Engineer: The target is the contact-dependent growth inhibition system immunity protein from Actinomycetes.

Target sequence: MDDNVDGDLGLTLEAIEKRPWGDAPSDASYLVRTVHRLRRKPIGQLGVEDLRILLGQDVGTEAVLPRALTVLEREPLAEGDYYPGDLLAAVLSLPVAYWQKYPAYADRIERILTTVESMDPETGEDPDDATQSKIQAYRERRSRQ

Starting minibinder: SEEEREDALLRIYSYLEQRLFRIQRGLLGESPAVARALAAAIRFLERNPPFDEFRERKRARRQ

Backbone model:
């Protein structure tokens, strides 16, 4: 049983990383404003789109990636604001160094991908073409390691 | 359709934002000229389309 649940779920990325970013610049775009806001949000409250944004920008990845993997194990094609599997696409786009550093996370990704590849489109969500492209690119990068 | 156009514009805008922010953070190879071009493209797209409204409509359709 994980005894860190209450502590981790109530903490923000700012607190965990001990690196306050402060408020977004006054002229910041939507994405930048959102990332600054999400760094101050308790990790236990991060939804699918929140996770997609953070991981897509490689912000707080070491703290956030395990939560994203847990979501993807239940719902491999979890969709934020853009398309089915856009969270998975963000995770698969992370620098290859993360999979070398955390081979257990890479193992979880492989199982998630096996699940996606075995899905019947009639009984599950249909992954977006963008998600399929990211899966293919990930497979190619992994085969070259 | 109008929804397809809105979705396409939202994806393009999101892509440009993501690349610019990664460049600003040093996650992609950097050229200041590339960053300026991306910022200009974002500003051009923002002149006309109400992207906040596109996001809201897209979210409503998923409910």
């Amino acid at each position: 049983m994980d005894d860190n649940v209450d502590g981790d779920l109530g903490l923000t990325l700012e607190a965990i990383e001990k690196r306050p970013w402060g408020d977004a610049p006054s002229d910041a775009s939507y994405l930048v404003r959102t990332v600054h806001r999400l760094r101050r949000k308790p990790i236990g409250q991060l939804g699918v789109e929140d996770l997609r944004i953070l991981l897509g920008q490689d912000v707080g990845t070491e703290a956030v990636l395990p939560r994203a993997l847990t979501v993807l194990e239940r719902e491999p094609l979890a969709e934020g604001d853009y398309y089915p599997g856009d969270l998975l696409a963000a995770v698969l786009s992370l620098p290859v160094a993360y999979w070398q550093k955390y081979p257990a996370y890479a193992d979880r990704i492989e199982r998630i991908l096996t699940t996606v590849e075995s899905m019947d489109p009639e009984t599950g969500e249909d992954p977006d073409d963008a998600t399929q492209s990211k899966i293919q690119a990930y497979r190619e990068r992994r085969s070259r390691q | 359709s109008e929804e397809e156009r809105e979705d396409a514009l939202l994806r393009i805008y999101s892509y440009l934002e993501q690349r610019l922010f990664r460049i600003q953070r040093g996650l992609l190879g950097e050229s200041p000229a590339v960053a300026r071009a991306l910022a200009a493209a974002i500003r051009f797209l923002e002149r006309n389309p109400p992207f906040d409204e596109f996001r809201e409509r897209k979210r409503a359709r998923r409910q």

Analyst: All structures and binding changes here are computed predictions, not experimental observations.

Engineer: What does the first trial, Glu17Asp in the binder's first helix, do?

Analyst: It is computed to be neutral. The shorter acid keeps hydrogen bonds to target Ser29 and the Leu31 backbone, and gives up its contacts with Tyr30. The parent sequence stays.

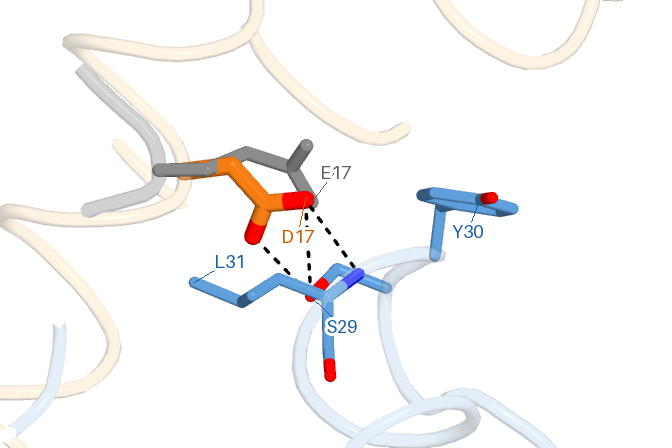
Glu17Asp beside target Ser29, Tyr30 and Leu31, with the old side chain gray, the new one orange and target residues blue. Dashes in these pictures mark polar contacts in a single prediction; the description keeps to bonds found in a majority of the models.

Engineer: And Ser14Asn, Glu17Asp, Phe21Met and Arg25Glu together, along that helix?

Analyst: The set is computed to be unfavorable, with no reliable placement on the target. Arg25 donates hydrogen bonds to the target's Gln57 and Asp58 backbone, which glutamate cannot do, but the mutation responsible is uncertain.

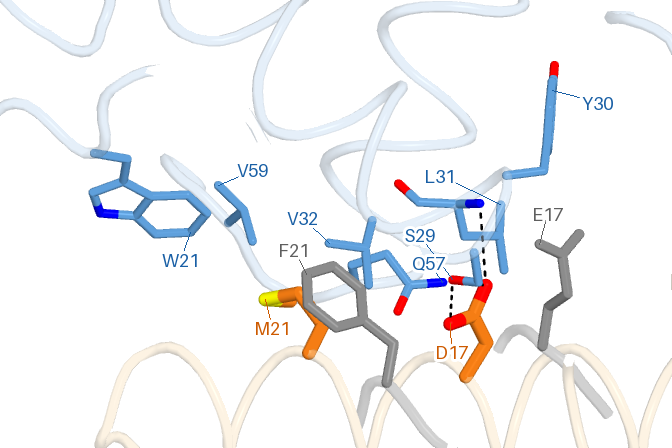
Phe21Met and Glu17Asp near target Trp21, Ser29, Tyr30 and Leu31.

Engineer: How about Phe21His with Lys58Tyr, Arg55Lys and Arg62Phe in the third helix?

Analyst: Those are also computed to be unfavorable, and the binding mode is unclear. Phenylalanine cannot reproduce Arg62's salt bridges to target Glu79 and Asp81, one possible cost among several.

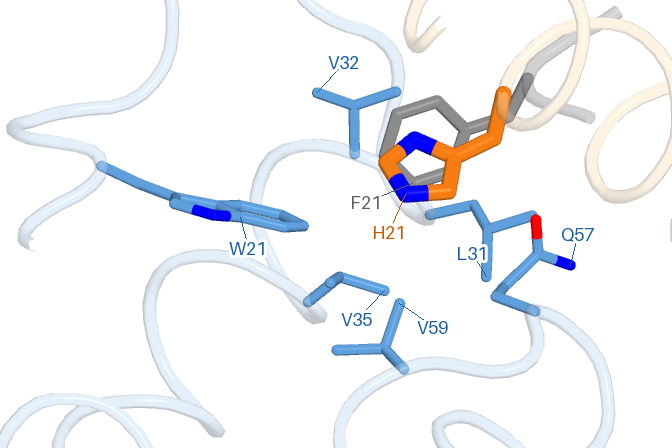
Phe21His near target Trp21, Leu31, Val32 and Val35.

Engineer: What about Tyr13Leu, Arg25Ile, Arg55Val and Arg62Leu?

Analyst: The computed effect is unfavorable, again without a dependable pose. Aliphatic side chains replace arginines that reach target Gln57, Tyr30 and Glu79, so lost polar bonding may contribute.

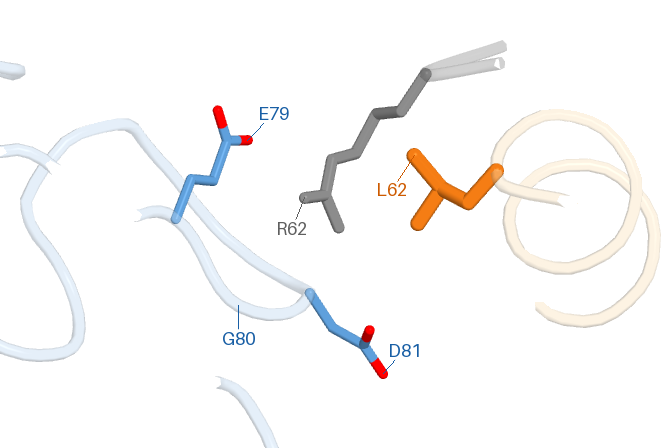
Arg62Leu laid onto the parent's pose, beside target Glu79, Gly80 and Asp81.

Engineer: Does Arg22Asp alone change anything?

Analyst: It is computed to be unfavorable. Arg22 hydrogen-bonds to the target's Gly56 backbone and lies against Gln57. The variant has no trustworthy pose, but aspartate presumably lacks both the reach and the donor group.

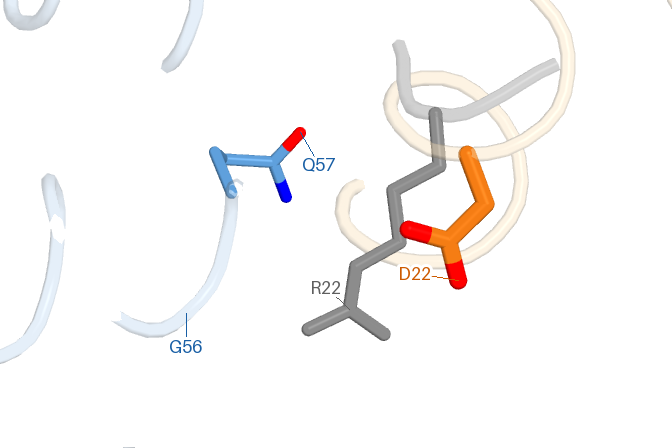
Arg22Asp laid onto the parent's pose, beside target Gly56 and Gln57.

Engineer: And Arg22Tyr?

Analyst: That too is computed to be unfavorable, with uncertain docking. Since neither a small acid nor an aromatic ring substitutes, arginine's long, flexible reach to target Gly56 probably matters.

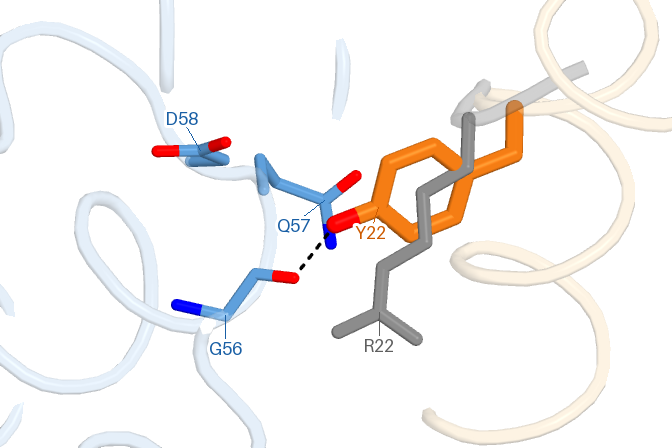
Arg22Tyr near target Gly56, Gln57 and Asp58.

Engineer: What happens with Phe21His by itself?

Analyst: Predicted binding is about unchanged. Phenylalanine sits against target Trp21, Leu31, Val32, Val35 and Gln57, a largely hydrophobic patch. Histidine loses Trp21 and Val35 but apparently covers enough, so it alone doesn't explain the earlier combination's result.

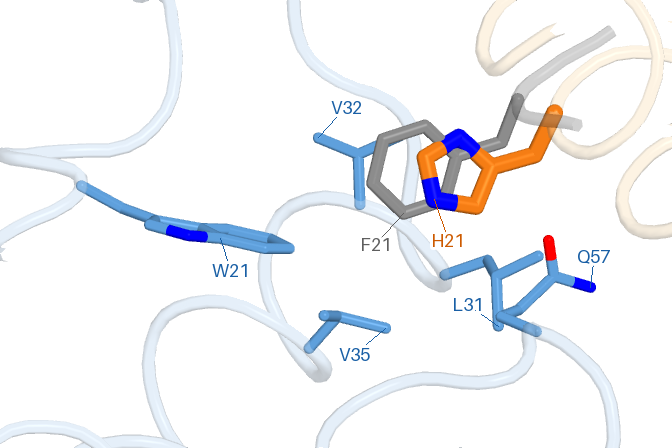
Phe21His among target Trp21, Leu31, Val32, Val35 and Gln57.

Engineer: Next is Leu27Lys, in the loop after the first helix.

Analyst: This is computed to be favorable and joins the parent sequence. Leucine only grazes target Gln57, lysine makes no lasting contact, and binder Arg59 loses its hydrogen bond to target Tyr30. The contacts don't explain the gain, though positive charge near target Asp58 might help.

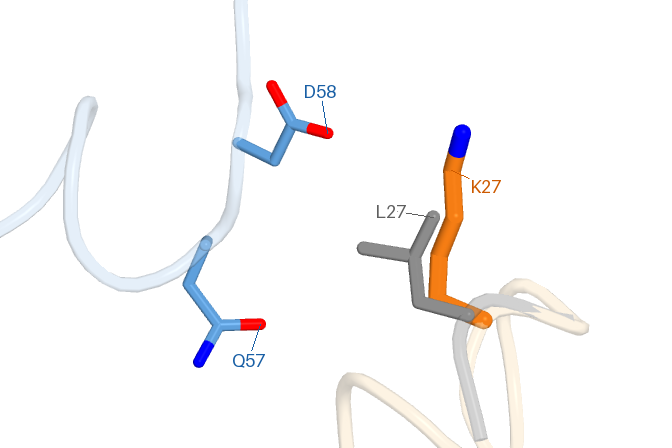
Leu27Lys near target Gln57 and Asp58.

Engineer: How does Glu17Asp fare in this background?

Analyst: Once more it is computed to be neutral, and is left out. Aspartate holds target Ser29 and Leu31 but drops the Tyr30 backbone bond, while binder Tyr13 settles against Tyr30.

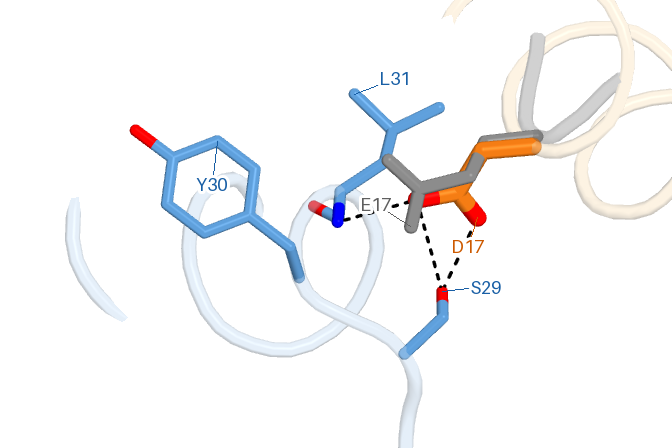
Glu17Asp beside target Ser29, Tyr30 and Leu31.

Engineer: What about Ile42Val in the second helix?

Analyst: The prediction shows no real change. Isoleucine has no stable target contact, and valine just brushes target Ser29. Binder Glu46 gains a salt bridge to target Arg33 without evident benefit, so Ile42 stays.

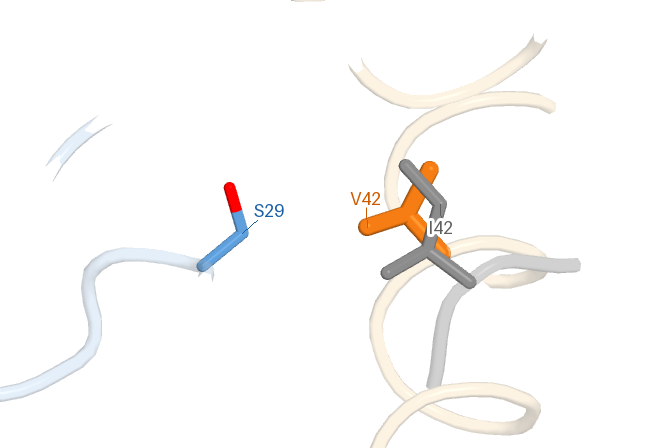
Ile42Val near target Ser29.

Engineer: And Arg62Lys?

Analyst: It is computed to be neutral and isn't adopted. Lysine keeps the salt bridge to target Glu79 while losing the Gly80 backbone bond, suggesting that positive charge is the main requirement.

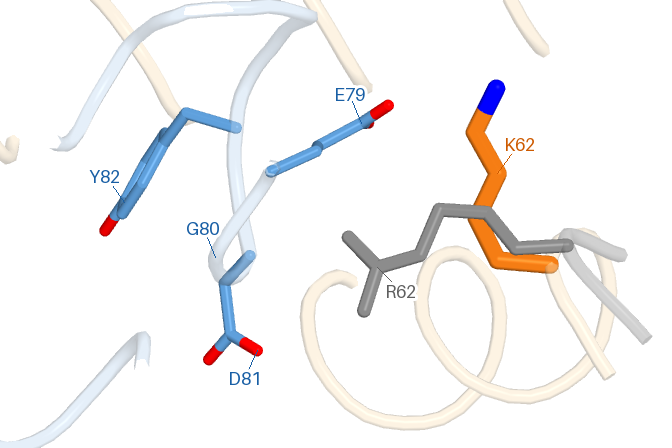
Arg62Lys beside target Glu79, Gly80 and Asp81.

Engineer: What does the opposite swap do nearby, Lys58Arg?

Analyst: That one is computed to be unfavorable. Arginine retains lysine's contacts with target Asp81 and Tyr82, and adds a salt bridge to Glu79 and a bond to the Asp81 backbone. These contacts don't account for the loss; extra bonds need not improve a design.

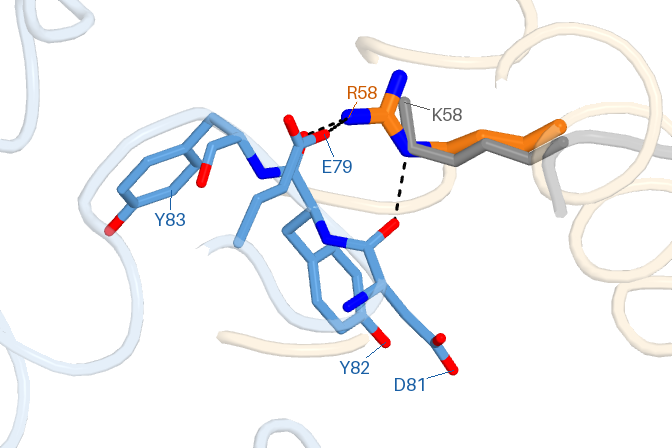
Lys58Arg beside target Glu79, Asp81 and Tyr82.

Engineer: Now Ser14Ala, Glu17Asp, Gln18Glu and Arg62Lys together?

Analyst: The combination is computed to be favorable and becomes the parent sequence. Glu18 adds a salt bridge to target Arg52 while still touching Leu31. Ala14, a good helix former, rests against target Tyr82 as serine did. Asp17 holds target Ser29, Lys62 bonds to Glu79 and Gly80, and binder Tyr13 and Glu46 reach the target's Tyr30 backbone. The new charge pair may help, but no trial isolates it.

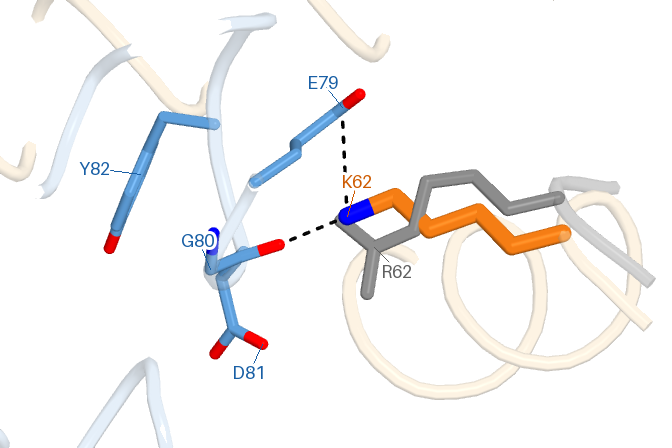
Arg62Lys beside target Glu79, Gly80 and Asp81.

Engineer: What follows from Arg11Asn, Asp17Phe, Arg25Lys and Arg59Phe?

Analyst: They are computed to be strongly unfavorable, leaving no credible pose. Arg11 and Arg59 pair with target Asp128 and Asp81, and Asp17 accepts hydrogen bonds at Ser29 and Leu31. Their uncharged replacements plausibly dismantle several anchors at once.

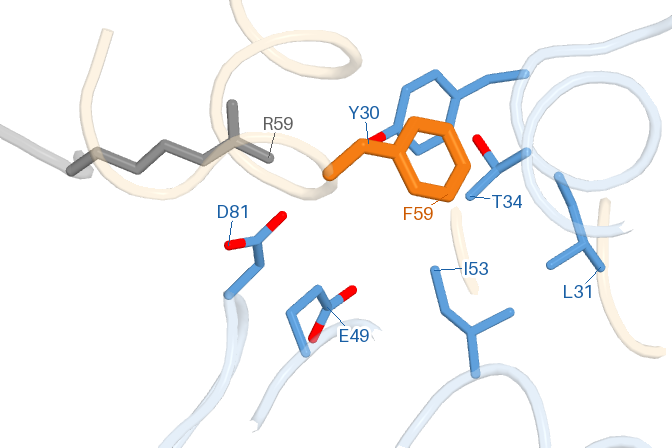
Arg59Phe laid onto the parent's pose, near target Tyr30, Leu31 and Asp81.

Engineer: And Pro49Phe, in the loop before the third helix?

Analyst: It is computed to be strongly favorable and enters the parent sequence. Neither residue keeps contact with the target, and binder Glu46 loses its bond to the target's Tyr30 backbone. The interface offers no explanation; a change in the binder's own packing or loop shape is one possibility.

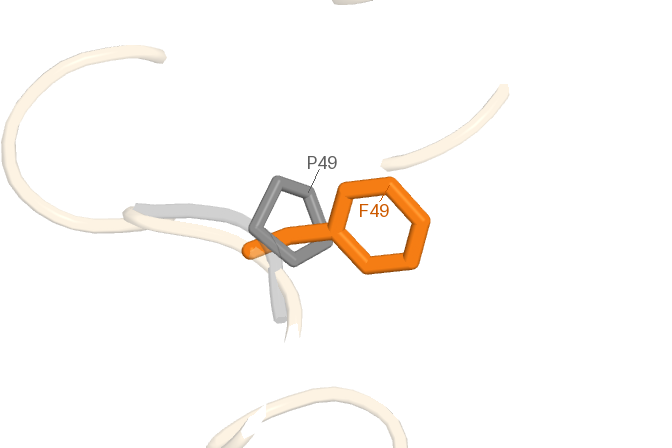
Pro49Phe, with no target residue close enough to draw.

Engineer: How does Lys58Leu do?

Analyst: The computed result is neutral, so lysine stays. Leucine touches target Asp81 but lets go of Tyr82. Binder Arg11 picks up Tyr82 and loses its salt bridge to target Asp128, so the shifts may offset each other.

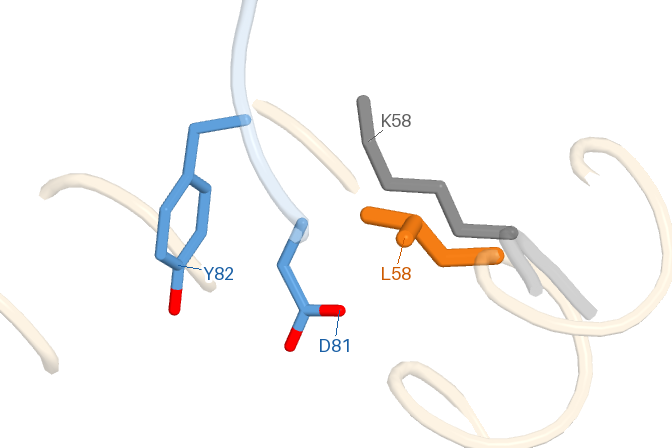
Lys58Leu beside target Asp81 and Tyr82.

Engineer: What about Phe21Gly?

Analyst: This mutation is computed to be strongly unfavorable. Glycine hardly reaches target Leu31 and Gln57, and abandons Trp21, Val32 and Val35. That likely leaves the hydrophobic patch uncovered and may loosen the helix. A new salt bridge from binder Lys27 to target Asp58 doesn't compensate.

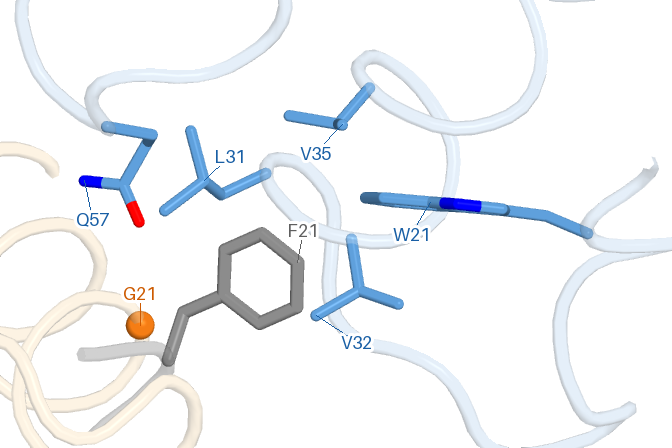
Phe21Gly among target Trp21, Leu31, Val32, Val35 and Gln57.

Engineer: And Glu18Gln, Phe21Tyr, Lys27Leu and Ala41Glu?

Analyst: Together they are computed to be unfavorable. Gln18 hydrogen-bonds to target Gln57 but loses the Arg52 salt bridge, and Tyr21 loses target Trp21. Positions 27 and 41 stay clear of the target, although Lys27Leu undoes an earlier gain. The cost can't be assigned to one mutation.

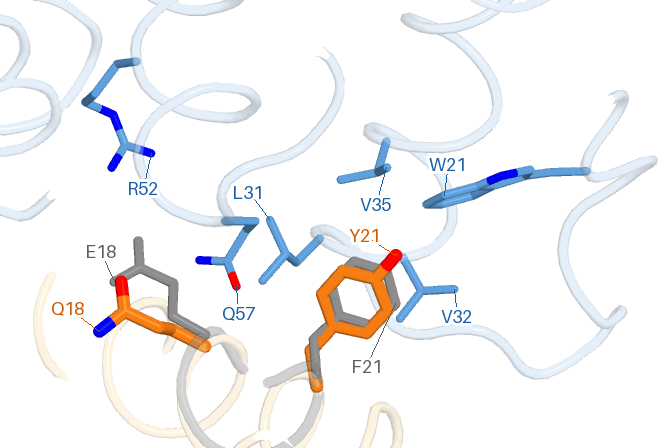
Phe21Tyr and Glu18Gln near target Trp21, Leu31, Arg52 and Gln57.

Engineer: What does Phe21Met do alone?

Analyst: It is computed to be neutral, and phenylalanine remains. Methionine reaches the same target residues, Trp21, Leu31, Val32, Val35 and Gln57, suggesting that filling this space matters more than having a ring.

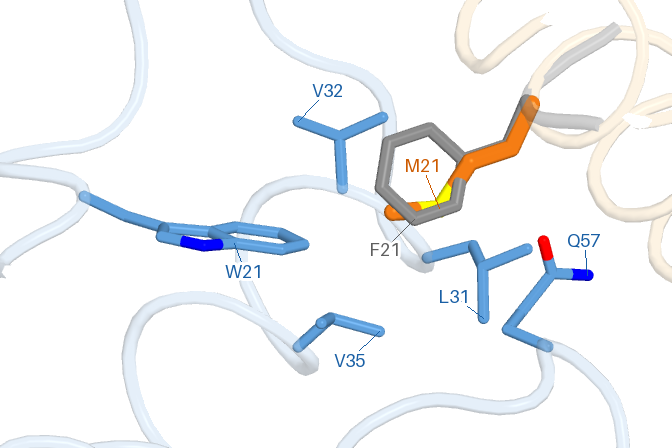
Phe21Met among target Trp21, Leu31, Val32, Val35 and Gln57.

Engineer: Which design comes out best overall?

Analyst: The one carrying Ser14Ala, Glu17Asp, Gln18Glu, Leu27Lys, Pro49Phe and Arg62Lys. It is predicted to bind far better than the start, with a confidently modelled interface.

Final sequence: SEEEREDALLRIYAYLDERLFRIQRGKLGESPAVARALAAAIRFLERNFPFDEFRERKRARKQ

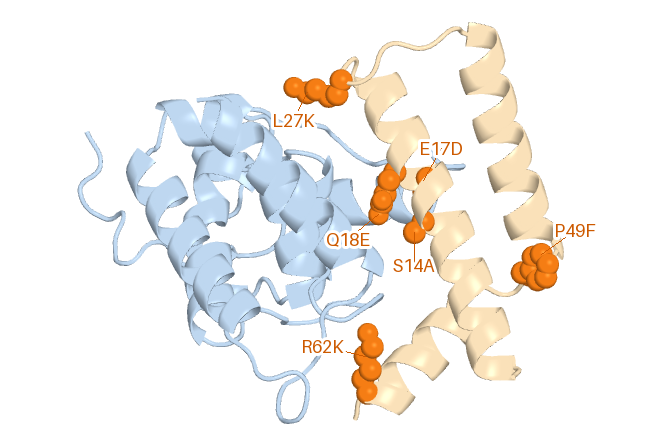
The final complex, with the target pale blue, the binder pale orange and side chains that differ from the start as orange spheres.

Engineer: So what does this target want from a binder?

Analyst: The predictions favor a substantial side chain at binder position 21, covering the target's patch around Leu31 and Val32. Phenylalanine, methionine and histidine all serve. Around it, they favor a hydrogen-bond acceptor at 17 for target Ser29 and the Leu31 backbone, and arginine at 22 for the Gly56 backbone. Glu18 facing target Arg52 and Ala14 against Tyr82 belong to the best design, though their separate contributions are unknown.

Positive side chains line much of the remaining interface: binder Arg11 meets target Asp128, Arg25 meets Gln57, Arg59 meets Asp81, and lysine or arginine at 62 meets Glu79. Outside the steady contacts, the predictions favor Lys27 and especially Phe49, for unclear reasons. They argue against glycine at 21, aspartate or tyrosine at 22, arginine at 58, and replacing several charged anchors at once.